Minibinder design against glucosamine 6-phosphate N-acetyltransferase

Target sequence: MNEEYLFDKSLLEKLDFQPAKNVFNPFISAGNPGKGLCVRPLSTGDYDKGFMELLGQLTDSGHPTKEEFLEKFKAMKECVNTYFVTVIEDLNTNKIIGAATLVVEHKFIHRCSKRGHLEDVVVNNTYRGKQLGKLIVVTVTLLAKQLGCYKMSLECKDKLIPFYVSLGYKLEPGNSNSMVQRFNVAPS

Starting binder sequence: KTFVEASSDAFYVKIYEDDNGMPYADAKFDDDKMTDEDYKLLRKALLDYFGSKEDVEEFLNLMM

Structure prediction before any mutation:
Amino acid sequence: MNEEYLFDKSLLEKLDFQPAKNVFNPFISAGNPGKGLCVRPLSTGDYDKGFMELLGQLTDSGHPTKEEFLEKFKAMKECVNTYFVTVIEDLNTNKIIGAATLVVEHKFIHRCSKRGHLEDVVVNNTYRGKQLGKLIVVTVTLLAKQLGCYKMSLECKDKLIPFYVSLGYKLEPGNSNSMVQRFNVAPS
Amino acid sequence: KTFVEASSDAFYVKIYEDDNGMPYADAKFDDDKMTDEDYKLLRKALLDYFGSKEDVEEFLNLMM
């Protein structure tokens, strides 16, 4: 099987977890996530490892075919330095049990800078006691920092604010309005 | 203002605001020491704050 990673695996191996050590008990990192676990980029083989089923915990995945998954994977990979989908694999079952997406926004402001945006955080709800939600979020936050992003931002339900605050995120009141315009994709 | 503060030998959780209304959360869990009674205490304290079991379980799924 010729598996391919969405991004260079070594980017995760370089992450310095020391600034985040106090959020874990016991201490874990992307390089030492717990017995039988592996933190790595999304791979072309992950459709068969239950990746879409895991995303179904967040929202309706739409039940894409493997071909649709691979087409999206290729499209994301072709966007240079933009999409960093990171997963946690249980090596004993060969299933994907956690995921988070970093989207790097390339900007002209702040001297041609970039910022990170956190998307699609999910952990298999039968894997409590292993700190996997904290692990995956800290991993992609440190990845954004390593990639030179000047900040990492996200949107969450009000009720998840304590979770992200516990990991060092801060609420920015007064400037955080979410505005939406929904489109109908069907031809008129 | 403190919205949640609960502890045992195995865990500590505090959700609060400072005087400027900025939210903070401190949480530590020792999974090896958590008993069924500890989980009941933790869930009860969080239910008062979150208002639904679904939101408590979503929070715990991410935190623990």
């Amino acid at each position: 099987m010729n598996e391919e990673y969405l991004f260079d695996k070594s980017l995760l191996e370089k992450l310095d977890f020391q600034p985040a050590k106090n959020v874990f008990n016991p201490f874990i990192s992307a390089g030492n996530p717990g017995k039988g676990l592996c933190v790595r980029p999304l791979s072309t083989g992950d459709y068969d490892k239950g990746f879409m089923e895991l995303l179904g915990q967040l929202t309706d995945s739409g039940h894409p075919t493997k071909e649709e998954f691979l087409e999206k994977f290729k499209a994301m990979k072709e966007c240079v330095n933009t999409y960093f989908v990171t997963v946690i694999e249980d090596l004993n079952t060969n299933k994907i049990i956690g995921a988070a997406t970093l989207v790097v926004e390339h900007k002209f402001i702040h001297r041609c800078s970039k910022r990170g945006h956190l998307e699609d955080v999910v952990v298999n709800n039968t894997y409590r006691g292993k700190q996997l939600g904290k692990l995956i979020v800290v991993t992609v936050t440190l990845l954004a920092k390593q990639l030179g992003c000047y900040k990492m931002s996200l949107e969450c339900k009000d009720k998840l604010i304590p979770f992200y605050v516990s990991l060092g995120y801060k609420l920015e009141p007064g400037n955080s309005n979410s505005m939406v315009q929904r489109f109908n994709v069907a031809p008129s | 203002k403190t919205f949640v503060e609960a502890s045992s030998d195995a865990f500590y959780v505090k959700i609060y605001e400072d005087d400027n209304g900025m939210p903070y959360a401190d949480a530590k869990f020792d999974d090896d020491k958590m008993t069924d009674e500890d989980y009941k205490l933790l869930r009860k304290a969080l239910l008062d704050y979150f208002g639904s079991k679904e939101d408590v379980e979503e929070f715990l799924n991410l935190m623990m």

All structures and changes in binding described here were computed, and none was measured in the lab.

The first step, Phe29Tyr in the binder's third strand, weakened predicted binding. Phe29 had made a backbone hydrogen bond to the target's Asn25, whereas the tyrosine lay against the target's Arg128 and Gly129. Binder residues Tyr49 and Phe59 also lost touch with the target's Pro162, so the added hydroxyl may have shifted the binder's seating. The starting design remained the reference.

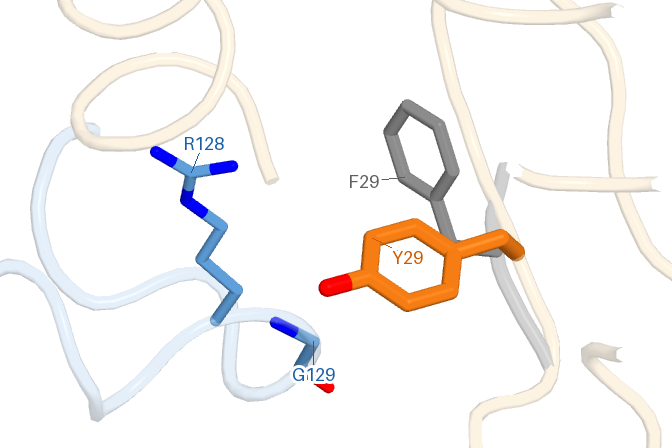
Phe29Tyr beside the target's Arg128 and Gly129, with the old binder laid onto the new pose, the old side chain gray, the new one orange and target residues blue. Here and below, any dashes link polar atoms that lie close in one sampled model; the text counts only contacts that most of the models share.

The predicted effect of Asn61Met, in the second helix, was negative. Asn61 had hydrogen-bonded to the backbone of the target's Val123 and rested against Asn125. Methionine touched the target's Val122 and Val123 but could not supply that bond, and the binder's Asp55 traded its salt bridge with the target's Lys159 for one with Lys157. Either change may have contributed, and the swap was dropped.

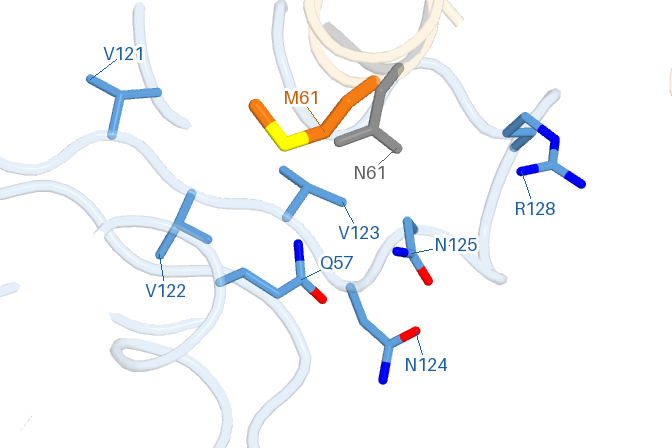
Asn61Met near the target's Val122, Val123, Asn125 and Arg128.

Phe50Asp, Phe59Val, Leu60Trp and Asn61Leu together were expected to weaken binding greatly. The variant could not be placed reliably on the target, so its contacts were unknown. In the reference, Phe50 lay against the target's Lys159 and Phe59 covered its Pro162 and Phe163. Removing both rings plausibly cost much nonpolar contact, though no single swap could be blamed.

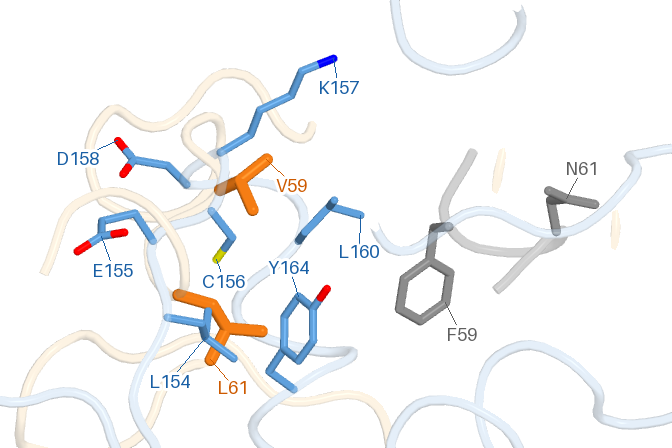
Asn61Leu and Phe59Val laid onto the earlier pose, near the target's Lys157, Leu160 and Tyr164.

Asp31Tyr, in a binder loop, improved predicted binding. Aspartate had touched only the target's Gly129, while tyrosine reached Gln131 as well. A broad ring probably covered this target loop better than a short, charged side chain did. This design became the reference.

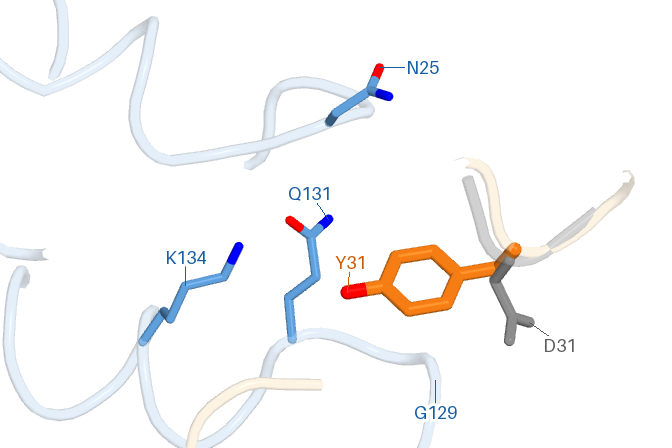
Asp31Tyr with the target's Asn25, Gly129, Gln131 and Lys134.

The computed effect of Phe50Glu, in the first helix, was strongly negative. Phe50 had lain along the target's Lys159 and made a backbone hydrogen bond with it. Glutamate stayed in contact and gained a salt bridge, but the hydrogen bond went, as did the touch of the binder's Met22 on the target's Leu171. Lysine has a long hydrocarbon stem, and covering it seemed to matter more than pairing with its charge.

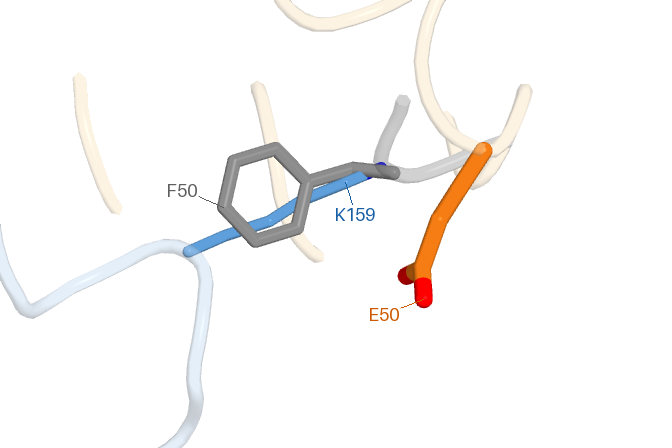
Phe50Glu beside the target's Lys159, with the old binder laid onto the new pose.

Met22Gln, Tyr24Val, Lys28Leu and Tyr39Met were together expected to improve binding. Met22 had rested on the target's Leu171 and Pro173, whereas glutamine met Val165 and hydrogen-bonded to the Leu171 backbone. Val24 sat against the target's Val165 and Ser166, where tyrosine had only grazed Val165. Leu28 made firmer contact with the target's Asn25, and Met39 just brushed its Arg128.

The binder's Ala25 also gained a backbone hydrogen bond with the target's Pro162, although Phe29 lost its bond to the target's Asn25 and Tyr31 left the target's Gln131. The third strand seemed to fit more closely overall, but the credit could not be divided. All four swaps entered the reference.

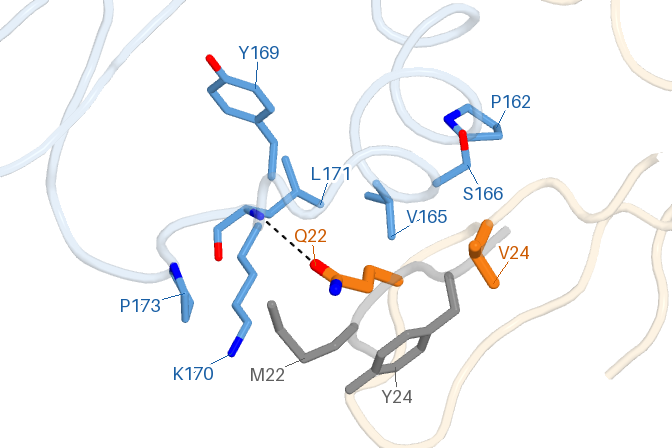
Met22Gln and Tyr24Val with the target's Pro162, Val165, Ser166 and Leu171.

Ala25Val, Asp55Thr, Phe59Trp and Leu62Glu sharply weakened predicted binding and left no trustworthy model of the complex. Leu62 had nestled against the target's Leu160 and Phe163, an unwelcoming place for a charge, and Asp55 had formed a salt bridge with its Lys157. The larger side chains at binder positions 25 and 59 might also have crowded the interface. The reference stayed as it was.

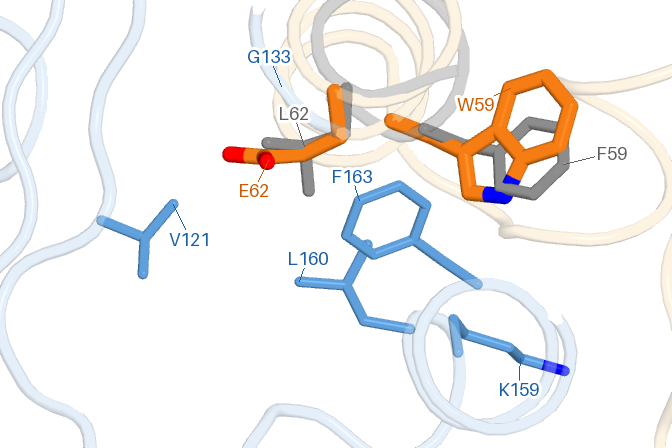
Leu62Glu and Phe59Trp near the target's Lys159, Leu160 and Phe163.

The predicted effect of Ser8Thr, Asn20Glu and Phe50Met was positive. Binder position 8 had no lasting target contact before or after. Glu20 formed a salt bridge with the target's Lys170, which asparagine had not engaged. Met50 lost the backbone hydrogen bond to the target's Lys159 but kept a nonpolar side chain against it. The binder's Asn61 meanwhile moved its hydrogen bond from the target's Val123 to Arg128. The new charge pair was a plausible contributor, though never tested alone, and all three swaps joined the reference.

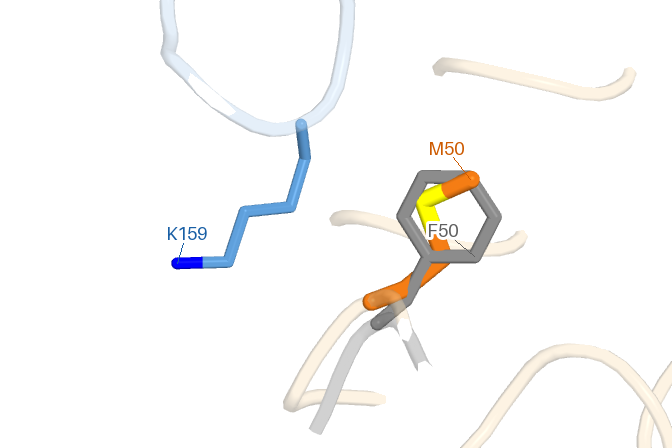
Phe50Met beside the target's Lys159.

Tyr31Asp, Asn61Ile and Met64Gln were expected to leave binding about as it was. Asp31 still touched the target's Gly129. Ile61 gave up the hydrogen bond to the target's Arg128 but added contact with Val123. Gln64 kept methionine's bonds to the target's Gly129, Lys130 and Gln131, as suited bonds made through the backbone. Gains and losses may have cancelled, and the swaps were not kept.

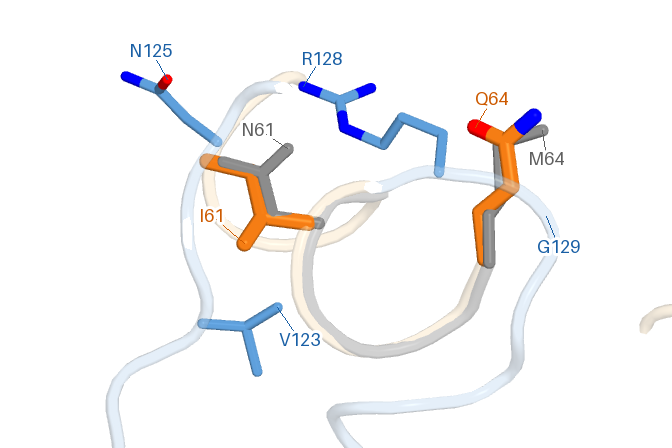
Met64Gln and Asn61Ile with the target's Val123, Asn125, Arg128 and Gly129.

Asp19Glu had no appreciable effect on predicted binding. Neither acid at this binder loop position made lasting contact with the target, and Asp19 was retained.

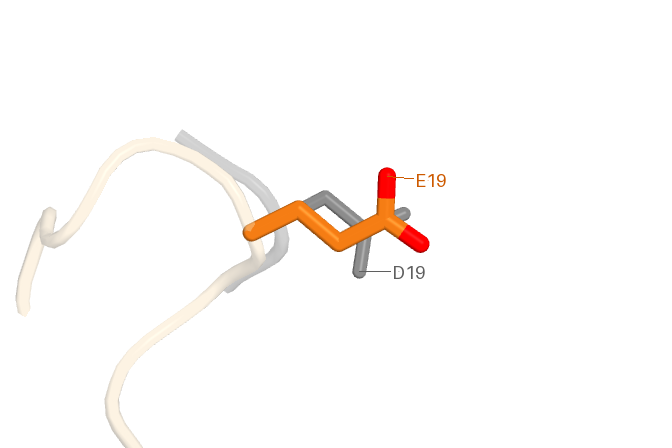
Asp19Glu, with no target residue close enough to be drawn.

The computed effect of Lys44Glu was neutral. This first-helix position stayed clear of the target with either charge, and the reference was unchanged.

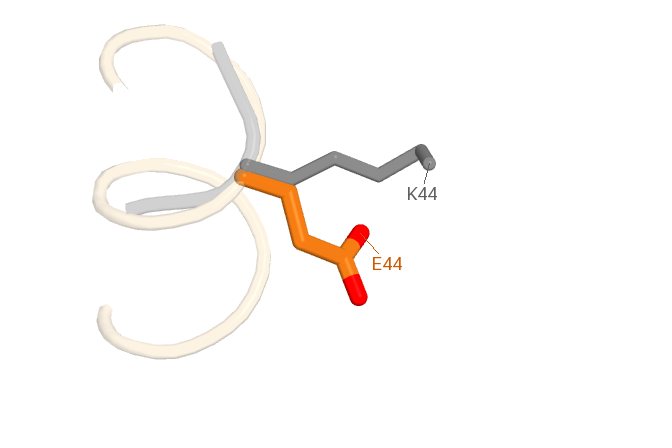
Lys44Glu, with no target residue within drawing range.

Ile15Gly, Glu57Thr, Phe59Pro and Met63Leu were expected to weaken binding severely. No dependable placement emerged. Ile15 had touched the target's Pro162, Glu57 had paired with its Arg128, and Phe59 and Met63 had both met its Phe163. Besides altering these contacts, the set put glycine in a strand and proline inside a helix, which could have destabilized the binder itself.

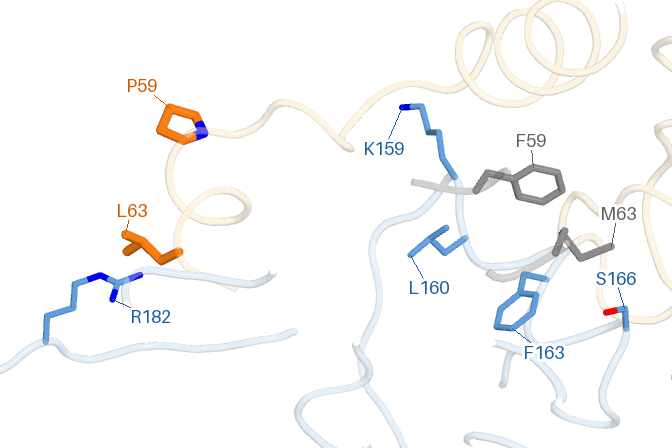
Met63Leu and Phe59Pro laid onto the earlier pose, near the target's Leu160, Phe163 and Ser166.

Glu20Gln, Leu28Lys, Met39Arg and Met50Ala weakened predicted binding. Uncharged Gln20 lost the salt bridge to the target's Lys170. Lys28 and Ala50 only skimmed the target's Asn25 and Lys159, respectively, and Arg39 lost methionine's faint touch on its Arg128. The binder's Phe59 also came away from the target's Phe163. These losses probably added up, and the set was dropped.

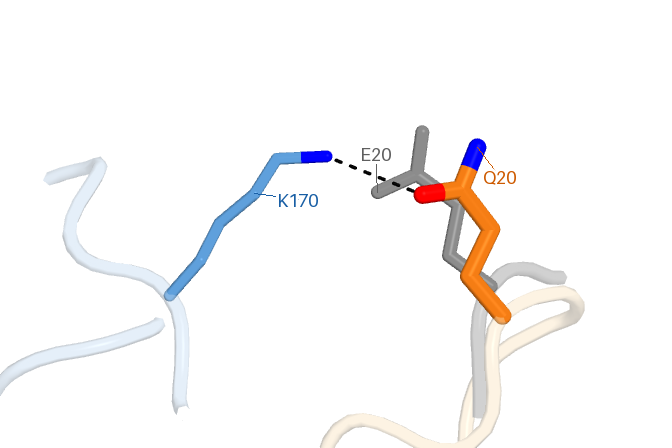
Glu20Gln beside the target's Lys170.

The predicted effect of Glu20His, Gln22Arg and Pro23Ala was strongly negative. His20 and Arg22 held no lasting target contact, which removed the Lys170 salt bridge, the Leu171 backbone bond and a contact with Val165. Ala23 touched the target's Pro162 instead of Ile161, and the binder's Ala25 lost its backbone bond. Replacing an acid and adding a positive charge near the target's Lys170 may have loosened this end of the strand.

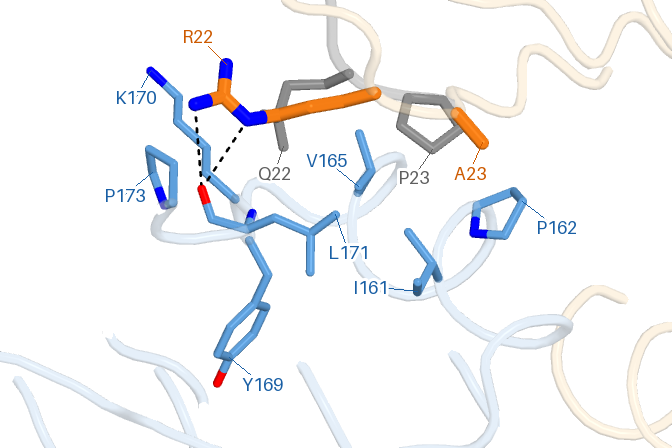
Gln22Arg and Pro23Ala with the target's Ile161, Pro162, Lys170 and Leu171.

Pro23Gly, Ala25Val, Tyr31Met and Arg43Leu were expected to weaken binding. Gly23 only brushed the target's Ile161, where proline had sat firmly, and Val25 touched its Pro162 without alanine's backbone bond. The binder's Glu20 and Gln22 both lost the target's Lys170. Met31 kept contact with the target's Gly129, and Leu43 removed a positive charge near its Arg128, but any relief was apparently outweighed by the disturbed strand.

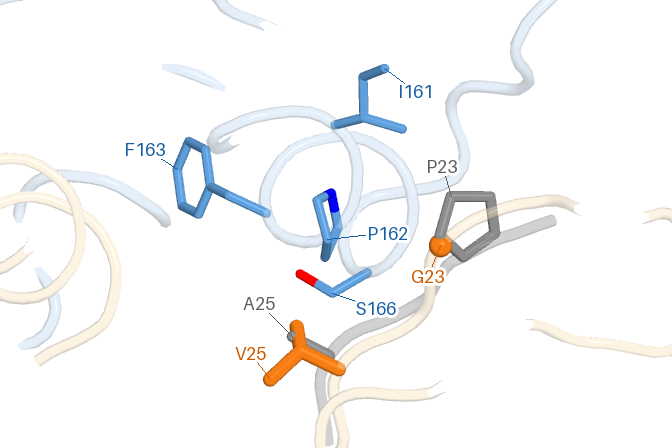
Ala25Val and Pro23Gly with the target's Ile161, Pro162, Phe163 and Ser166.

Gln22Glu, Ala25Lys and Arg43Asn greatly weakened predicted binding, and the variant found no convincing position on the target. Glutamate lacks the amide with which Gln22 probably bonded to the target's Leu171 backbone, and lysine put a long, charged side chain where Ala25 had sat against the target's Pro162. Either could have outweighed removing Arg43 from beside the target's Arg128.

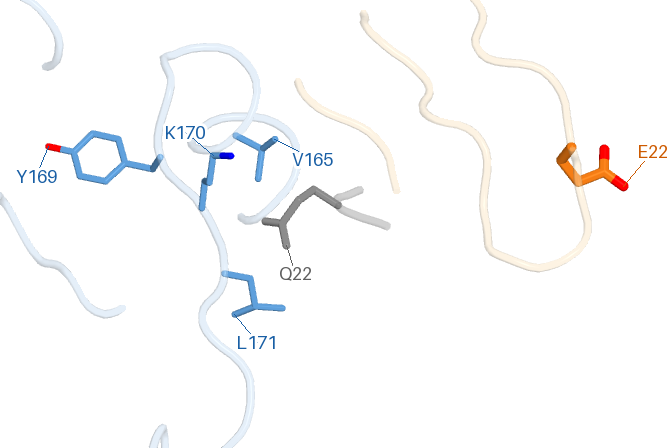
Gln22Glu laid onto the earlier pose, near the target's Val165, Tyr169, Lys170 and Leu171.

The modelled effect of Glu5Lys on binding was neutral. Neither side chain at this first-strand position engaged the target, and Glu5 stayed.

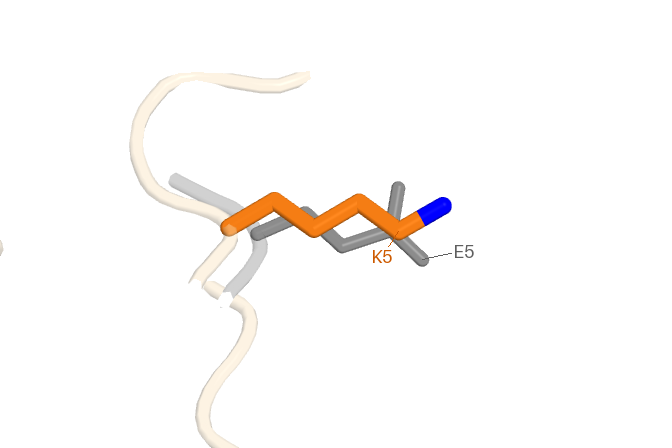
Glu5Lys, with no target residue near enough to show.

Asp48Pro was expected to leave binding roughly as it was. Proline can strain a helix, but this first-helix position had no lasting target contact in either form. The swap was not kept.

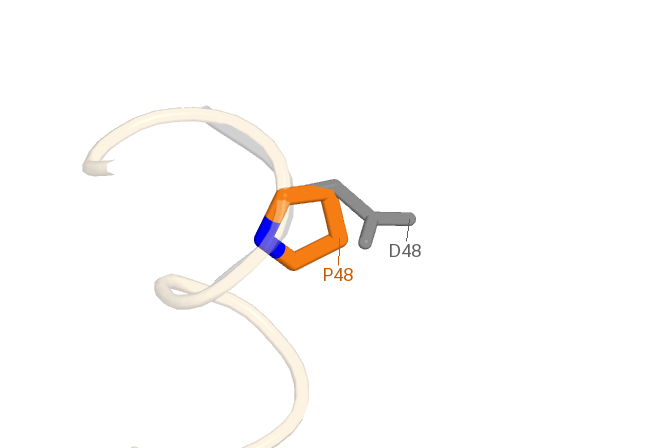
Asp48Pro, with no target residue close enough to appear.

The best design was the reference reached at the eighth step, carrying Ser8Thr, Asn20Glu, Met22Gln, Tyr24Val, Lys28Leu, Asp31Tyr, Tyr39Met and Phe50Met. It was predicted to bind far better than the start, with a confidently modelled interface.

Final binder sequence: KTFVEASTDAFYVKIYEDDEGQPVADALFDYDKMTDEDMKLLRKALLDYMGSKEDVEEFLNLMM

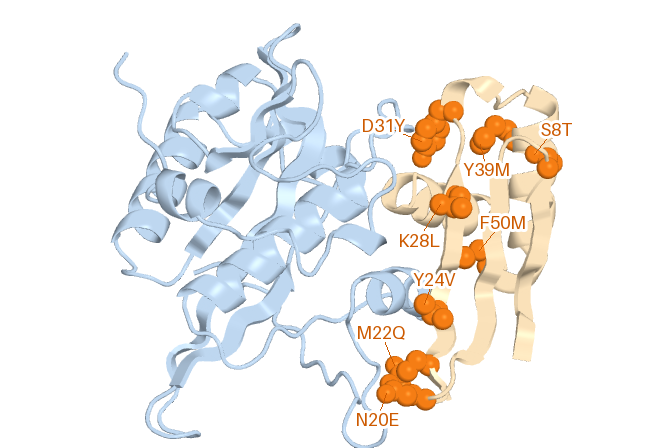
The final complex, with the target pale blue, the binder pale orange and side chains that differ from the start as orange spheres.

The predictions favored nonpolar cover for the target's helix from Lys159 to Ser166. Binder residues Phe59, Leu62 and Met63 met its Phe163, Ile15 and a small Ala25 met its Pro162, Pro23 and Val24 lay alongside, and methionine or phenylalanine at position 50 covered its Lys159. Around this patch, the favored design set acids against the target's basic residues: Glu20 with Lys170, Asp55 and Glu58 with Lys157, and Glu57 with Arg128. It also had hydrogen-bonding amides at binder positions 22 and 61, tyrosine at 31, and backbone bonds from position 64 to the target's Gly129, Lys130 and Gln131.

The predictions disfavored glutamate at binder position 50, tyrosine at 29 and methionine at 61, each tested alone. Less certainly, since the swaps came in groups, they argued against charges at 22 or 62, anything larger than alanine at 25, and replacing Glu20, Pro23 or Phe59. Single swaps away from the interface made little predicted difference.